# Side-chain changes in a minibinder against a Kocuria DUF3846 protein

The target was a DUF3846 domain-containing protein from Kocuria, possibly a single domain of it: MATITALFVPADATAEPELRELERSTTLDALQAAVGGYVEVVHLPGVKADMFINEEGKLCGKACNVRATTLAGMLYSGLGLGDYIAGDAVITGAPDEDGDATGLDPLQVHELTGALQQI

The starting design was an 80-residue helical minibinder: SATHMWNRGLAWTAAAVMGIKKEKGQLTKKEIKELEKLKKKLTKLSDNPNSDTIEFAKTGEKFAKILNLDHLTSEFKKLQ

Here is the predicted structure of the unmutated complex.
């Protein structure tokens, strides 16, 4: 059974971020379930990863995810200062050559969790 | 650099909190006007990795002070 490691960053600041193992065959379904709808991608070039969020999160009135917004800024996403991530976020490795999301490797996990602890 | 990434993180955190307080009606019109001016300056400074770190830190400190963010104010002071 093949899985990928993803990092879940809830918008609720009192909830701890968590590592999740997602089955490769159902990764998109898991990402959509975690964010509560169809996904949008925010690239994180600073760590060679992707952040998945609800594409309609602002329209649905989802809360600002301060930790995810901060990570996006730190890791050189295209997110402008003053724009924000709405709702829960899930981070994976960059897509493979088939366009499928990949798992976070131990270095990416270390960098992301270390950054979150500083926020 | 690691320093530049951290500095950007401070700015993005502050701007996110500004957005939250603004949506909750916790900022006056005067505060919003000043914060918008400071945000424009922070954007320019944070987009350039060679920008003046002291100017960035002073701008960020003013921004965080208006928002009553004691921890972030302290972090921006450390950069000066």
């Amino acid at each position: 059974m093949a899985t990928i490691t993803a990092l879940f960053v809830p918008a609720d600041a009192t909830a701890e971020p968590e590592l999740r193992e997602l089955e490769r065959s159902t990764t998109l379904d898991a990402l959509q379930a975690a964010v509560g709808g169809y996904v949008e991608v925010v690239h994180l070039p600073g760590v060679k990863a992707d952040m998945f969020i609800n594409e309609e999160g602002k329209l649905c009135g989802k809360a600002c995810n301060v930790r995810a917004t901060t990570l996006a800024g730190m890791l050189y996403s295209g997110l402008g200062l003053g724009d924000y991530i709405a709702g829960d976020a899930v981070i994976t490795g960059a897509p493979d050559e088939d366009g499928d999301a990949t798992g976070l490797d131990p270095l990416q996990v270390h960098e992301l969790t270390g950054a979150l602890q500083q926020i | 650099s690691a320093t530049h990434m951290w500095n950007r993180g401070l700015a993005w955190t502050a701007a996110a909190v500004m957005g939250i307080k603004k949506e909750k009606g916790q900022l006056t019109k005067k505060e919003i006007k000043e914060l918008e001016k400071l945000k424009k300056k922070l954007t320019k400074l944070s987009d350039n990795p060679n920008s003046d770190t002291i100017e960035f830190a002073k701008t960020g400190e003013k921004f965080a002070k208006i928002l009553n963010l004691d921890h972030l104010t302290s972090e921006f002071k450390k950069l000066q």

All structures and binding effects described here were computed, and none was measured at the bench.

The site covered a helical stretch of the target, including Thr69, Thr70, Gly73 and Met74, and the following loop, which carries Tyr76 and Leu81. The target's Cys64 and Gln118 also took part. The starting binder met this surface mainly with helix 1, with a contribution from helix 2.

## 1. R8N

Carrying R8N, the binder was predicted to attach far less firmly than the starting design. Arg8, on binder helix 1, had hydrogen-bonded to the backbone of target Gly73 and rested against that residue and Tyr76. With asparagine, no reliable bound arrangement emerged, perhaps because the short amide could not reproduce those interactions. The change was dropped.

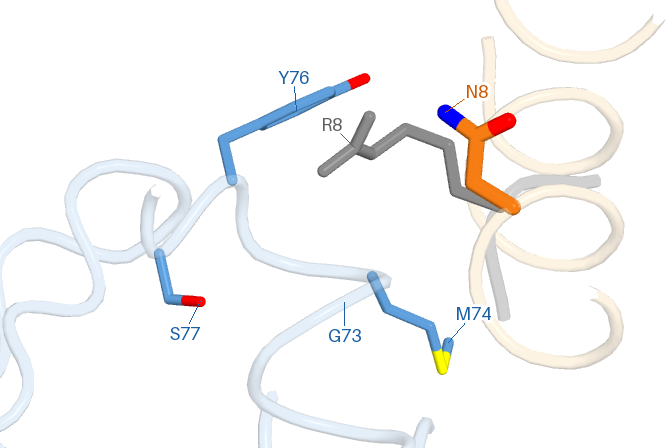
R8N, with the old side chain gray, the new one orange, and target Gly73, Met74, Tyr76 and Ser77 blue. Only one of the repeated predictions is pictured each time, with dashes for its possible hydrogen bonds; the text counts only contacts that most of the models share.

## 2. R8M

Upon R8M, the complex was expected to form far less readily than with the starting design. Again the binder could not be placed with confidence. Methionine keeps much of arginine's length, but its side chain cannot donate a hydrogen bond to target Gly73, suggesting that reach alone was insufficient. Arg8 stayed.

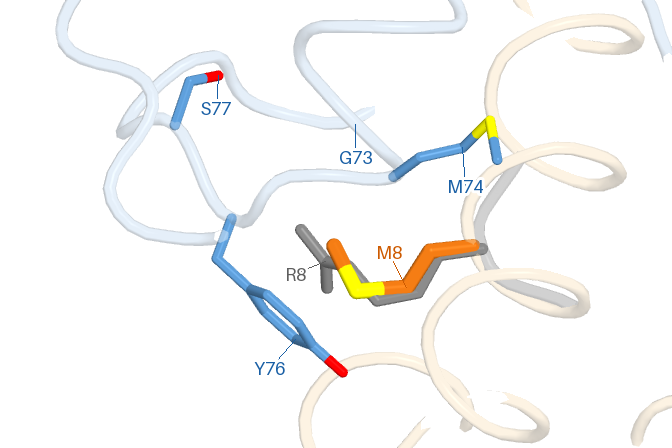
R8M, with the variant laid onto the earlier design's pose, beside target Gly73, Met74, Tyr76 and Ser77.

## 3. A16V

The complex bearing A16V was predicted to be far looser than the starting one. Ala16, on binder helix 1, had sat against target Thr69, and the valine variant had no dependable pose. A branched side chain may have crowded this close approach, and valine also suits helices less well. Alanine was retained.

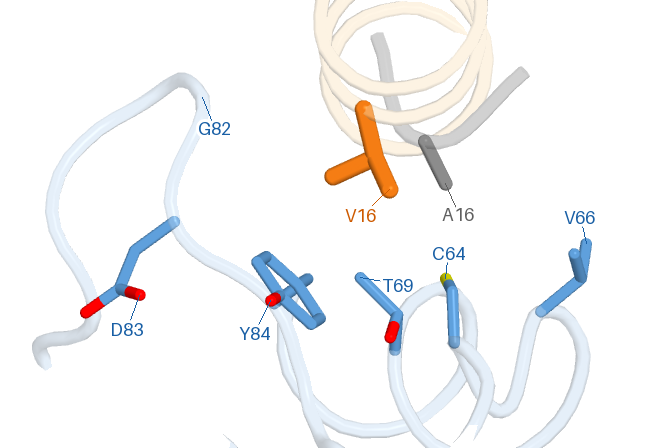
A16V beside target Cys64, Val66, Thr69, Gly82, Asp83 and Tyr84.

## 4. W6L

With W6L, the binder was computed to attach far more firmly than the starting design, and this variant became the current lead. At this helix 1 position, both tryptophan and leucine leaned on target Gln118, so the contacts alone did not explain the gain. Leucine may simply have fitted more comfortably than the bulky indole.

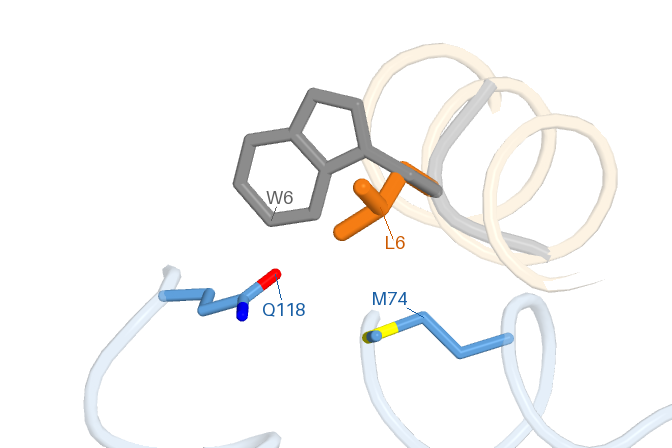
W6L beside target Met74 and Gln118.

## 5. K39L

After K39L, the modelled complex formed far less readily than with the current lead. Leucine on binder helix 2 still met target Leu81, as lysine had, but binder His4 no longer packed against target Tyr76. That hinted at a shifted fit without clearly accounting for so large a loss. Lys39 was kept.

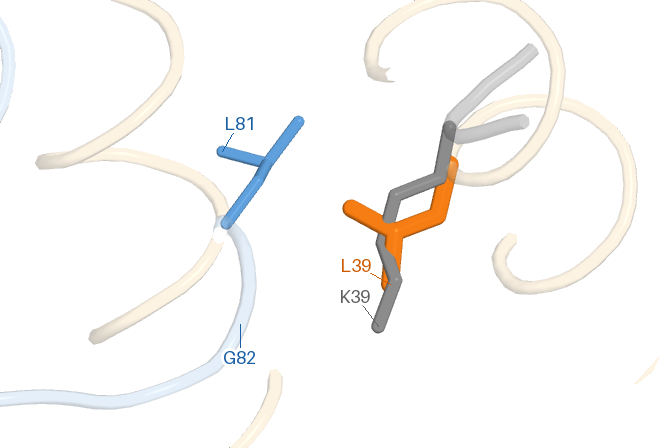
K39L beside target Leu81 and Gly82.

## 6. A15H

The A15H complex was predicted to be much looser than that of the current lead, and the change was set aside. Histidine on helix 1 preserved alanine's contact with target Leu81 and added a hydrogen bond to the backbone of target Gly82. Other contacts appeared at target Thr70, Met74 and Tyr84. However, binder His4 lost target Tyr76, and binder Lys39 lost target Leu81. The larger ring plausibly forced a rearrangement that cost more than it returned.

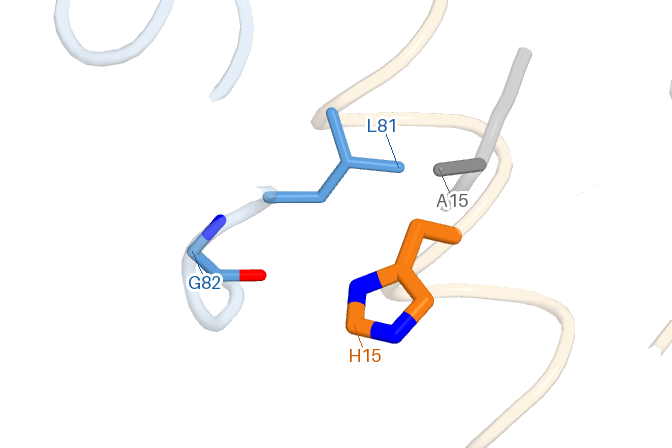
A15H beside target Leu81 and Gly82.

## 7. G9H and K39I

Carrying G9H and K39I, the binder was expected to hold far less firmly than the current lead. Gly9 on helix 1 had only grazed target Thr70, Gly73 and Met74, while Lys39 on helix 2 had met target Leu81. No trustworthy pose remained. Histidine may have lacked room against the target helix, but replacing Lys39 had already been costly, so the blame could not be assigned. Neither change was kept.

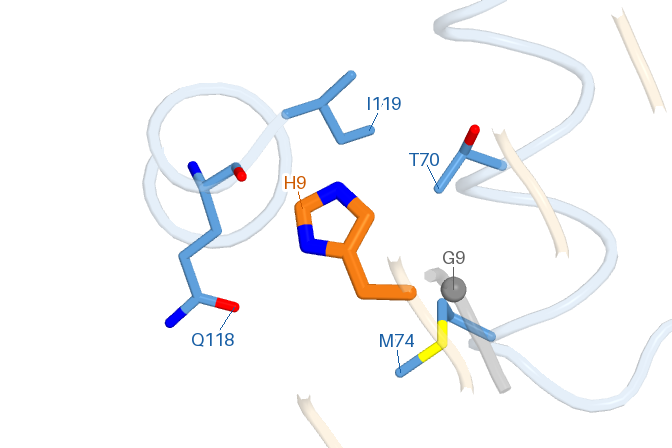
G9H beside target Thr70, Met74, Gln118 and Ile119.

## 8. R8F and L42A

Upon R8F and L42A, the complex was predicted to form far less readily than with the current lead, and both were discarded. The binder's placement became uncertain. Phenylalanine cannot supply Arg8's hydrogen bond to target Gly73, consistent with the earlier replacements there. Leu42 on helix 2 had only brushed target Leu81, though shortening it could also have contributed.

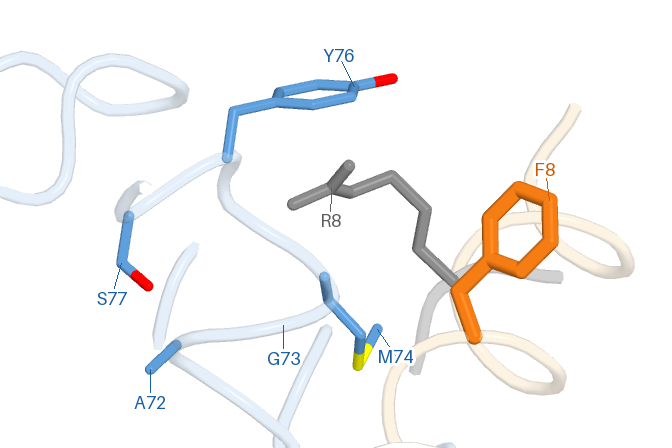
R8F beside target Ala72, Gly73, Met74, Tyr76 and Ser77.

## 9. W12Q and E75I

The complex bearing W12Q and E75I was computed to be tighter than with the current lead, and both were carried forward. Trp12 on helix 1 had lain against target Thr69, Gly73, Gly80 and Leu81, hydrogen-bonding to the Leu79 backbone. Glutamine instead touched target Gly73 and Leu79 and bonded to the backbones of Gly80 and Asp83. Its amide can both donate and accept hydrogen bonds, which suits an exposed loop.

On helix 4, Glu75 had lacked a consistent partner, whereas isoleucine made a hydrophobic contact with target Ile119. Binder Leu6 also reached target Met74, binder Ile20 reached target Tyr84, and binder Thr13 bonded to the backbone of target Thr70, while binder His4 and Met5 left target Tyr76. Either change, or both, could have produced the gain.

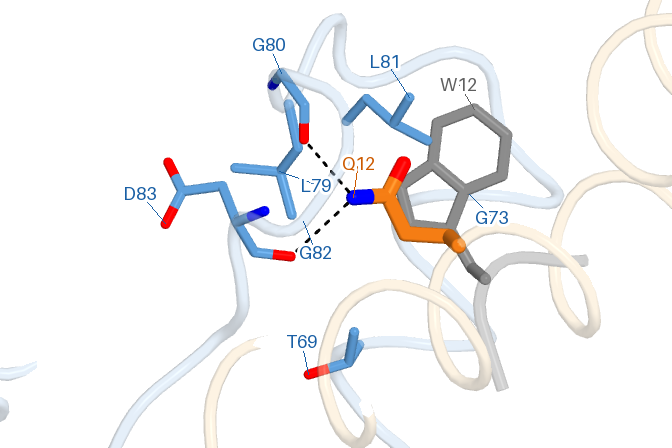
W12Q beside target Thr69, Gly73, Leu79, Gly80, Leu81, Gly82 and Asp83.

## 10. I20M

With I20M, the binder was predicted to attach less firmly than the current lead. Both side chains reached from helix 1 to target Cys64 and Tyr84, so the contacts offered no explanation. Flexible methionine may cost more to hold still. Ile20 remained.

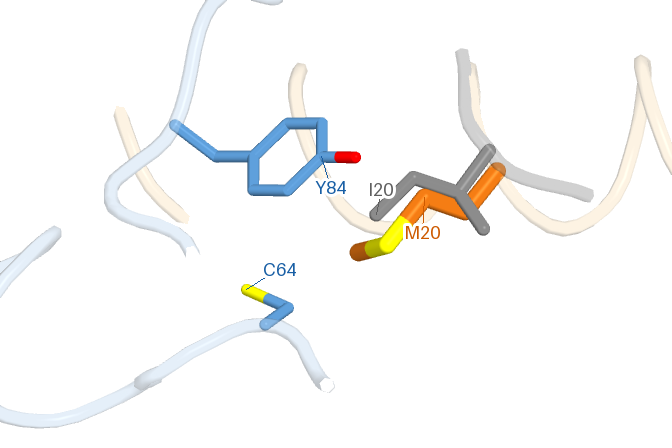
I20M beside target Cys64 and Tyr84.

## 11. T43L

After T43L, the modelled complex formed about as readily as with the current lead. On helix 2, leucine turned threonine's glancing touch on target Leu81 into proper packing, but binder Ala15 lost its contact with that same residue. The effects may have cancelled, and the change was not adopted.

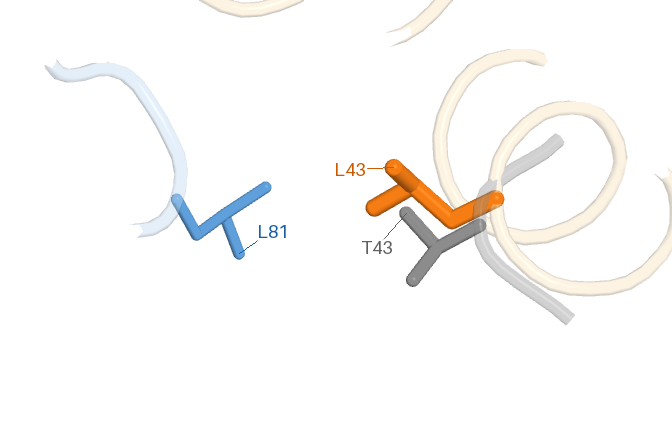
T43L beside target Leu81.

## 12. L6V

The L6V complex was expected to be looser than that of the current lead. Leu6 on helix 1 had by now spanned target Met74 and Gln118, whereas valine reached only Gln118. Taken with the tryptophan result, this suggested a preference for intermediate size. Leucine stayed.

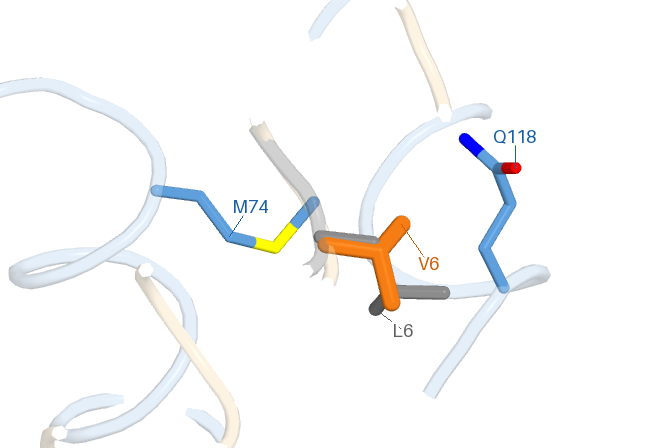
L6V beside target Met74 and Gln118.

## 13. A11F

Carrying A11F, the binder was predicted to attach more firmly, and this variant replaced the current lead. Ala11 on helix 1 had made no lasting target contact, but phenylalanine reached target Leu81. Covering that hydrophobic loop residue probably helped. Elsewhere, binder Thr13 picked up target Val66, and binder Ile20 let go of target Cys64.

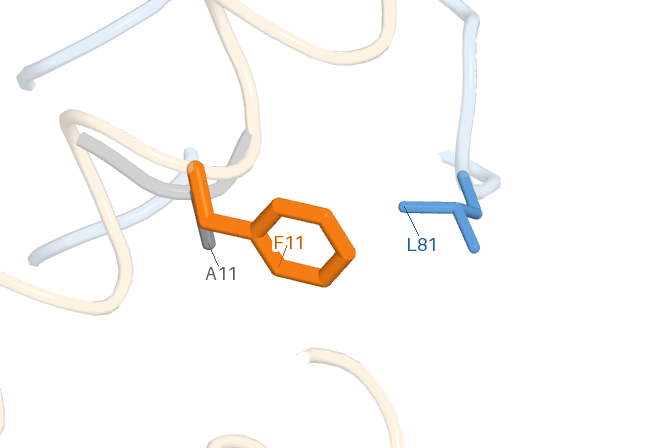
A11F beside target Leu81.

## 14. L45F

Upon L45F, the complex was computed to form about as readily as with the current lead. Neither side chain at this helix 2 position engaged the target consistently, which probably explained the indifference. Leu45 was left in place.

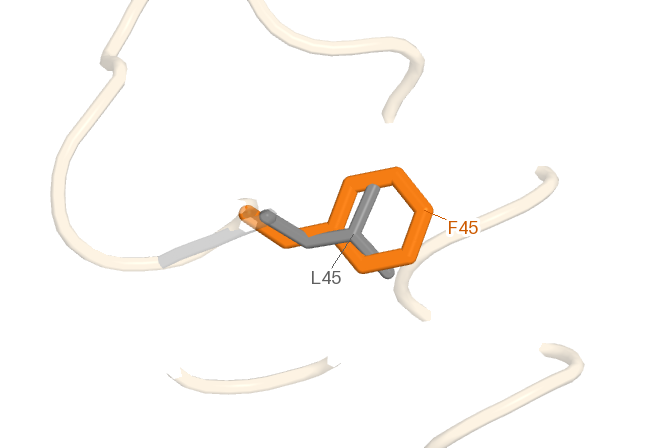
L45F, with no target residue close enough to be drawn.

## 15. T13A

The complex bearing T13A was predicted to be about as tight as with the current lead. Thr13 on helix 1 had touched target Val66 and hydrogen-bonded to the side chain and backbone of target Thr70. Alanine instead nestled against target Thr69 and Thr70, so close packing apparently made up for those bonds. The current lead kept threonine.

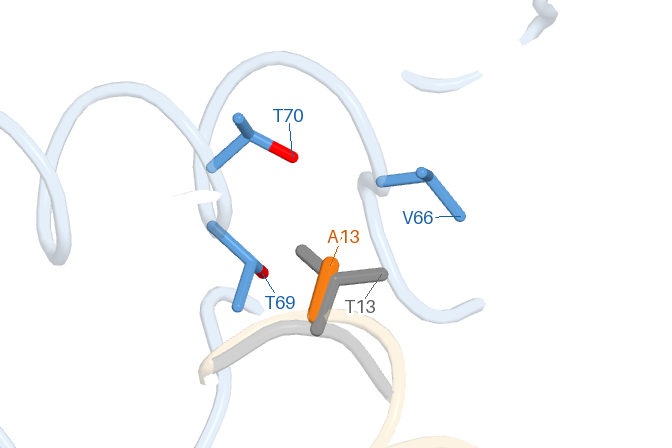
T13A beside target Val66, Thr69 and Thr70.

## 16. L72R

With L72R, the binder was expected to attach far less firmly than the current lead. Leu72 on helix 4 had only skimmed target Val66, and arginine made similarly slight contact with target Ile119. Around it, binder His71 lost its hydrogen bond to the Ile119 backbone and binder Ile75 lost its packing there, while binder Phe76 gained contacts with target Val66 and Ile119. A charge in place of leucine may have unsettled helix 4. The change was rejected.

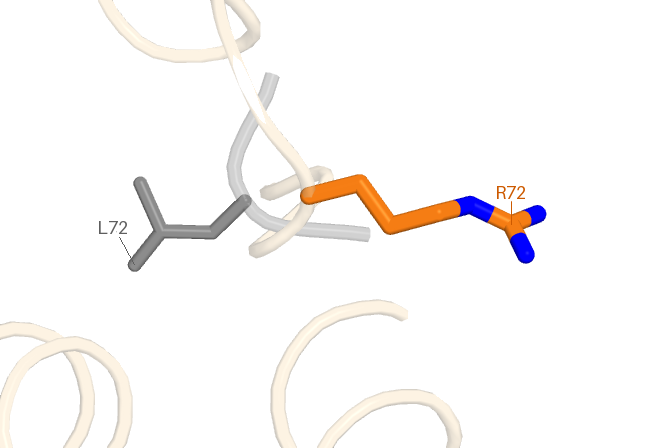
L72R, with the old binder laid onto the new pose and no target residue close enough to be drawn.

## The final design and what the target wants

The best design overall was variant 13, which carried W6L, A11F, W12Q and E75I and was predicted to bind far better than the start, with a confidently modelled interface.

Its sequence was: SATHMLNRGLFQTAAAVMGIKKEKGQLTKKEIKELEKLKKKLTKLSDNPNSDTIEFAKTGEKFAKILNLDHLTSIFKKLQ

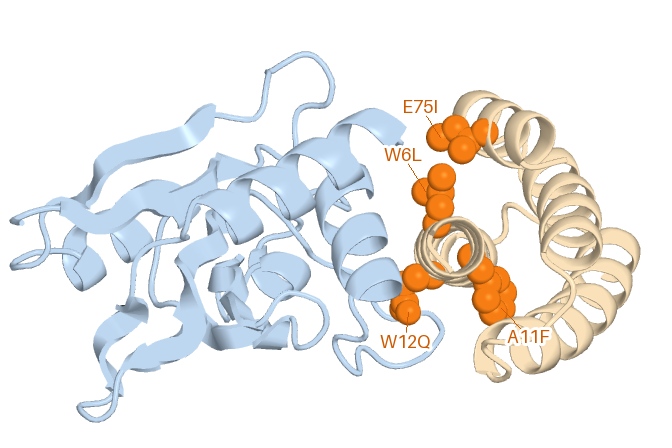
The whole final complex, with the target pale blue, the binder pale orange, and side chains that differ from the start as orange spheres.

The predictions favored an interface carried by binder helix 1. They preferred arginine at position 8, bonding to the backbone of target Gly73 and resting on target Tyr76, and a medium-sized leucine at 6, against target Met74 and Gln118. Isoleucine at 20, beside target Tyr84, outperformed methionine. Target Leu81 was best served by binder Phe11, Ala15 and Lys39 together. Glutamine at 12, bonding to the target's loop backbone, and isoleucine at 75, against target Ile119, were favored as a pair.

The predictions argued against replacing binder Arg8, enlarging Ala15 or Ala16, putting leucine at 39, or introducing arginine at 72. Keeping Gly9 looked prudent, although it was never changed alone. Positions 13, 43 and 45 tolerated the changes tried. An added contact was no guarantee of better predicted binding, particularly when existing contacts were lost along the way.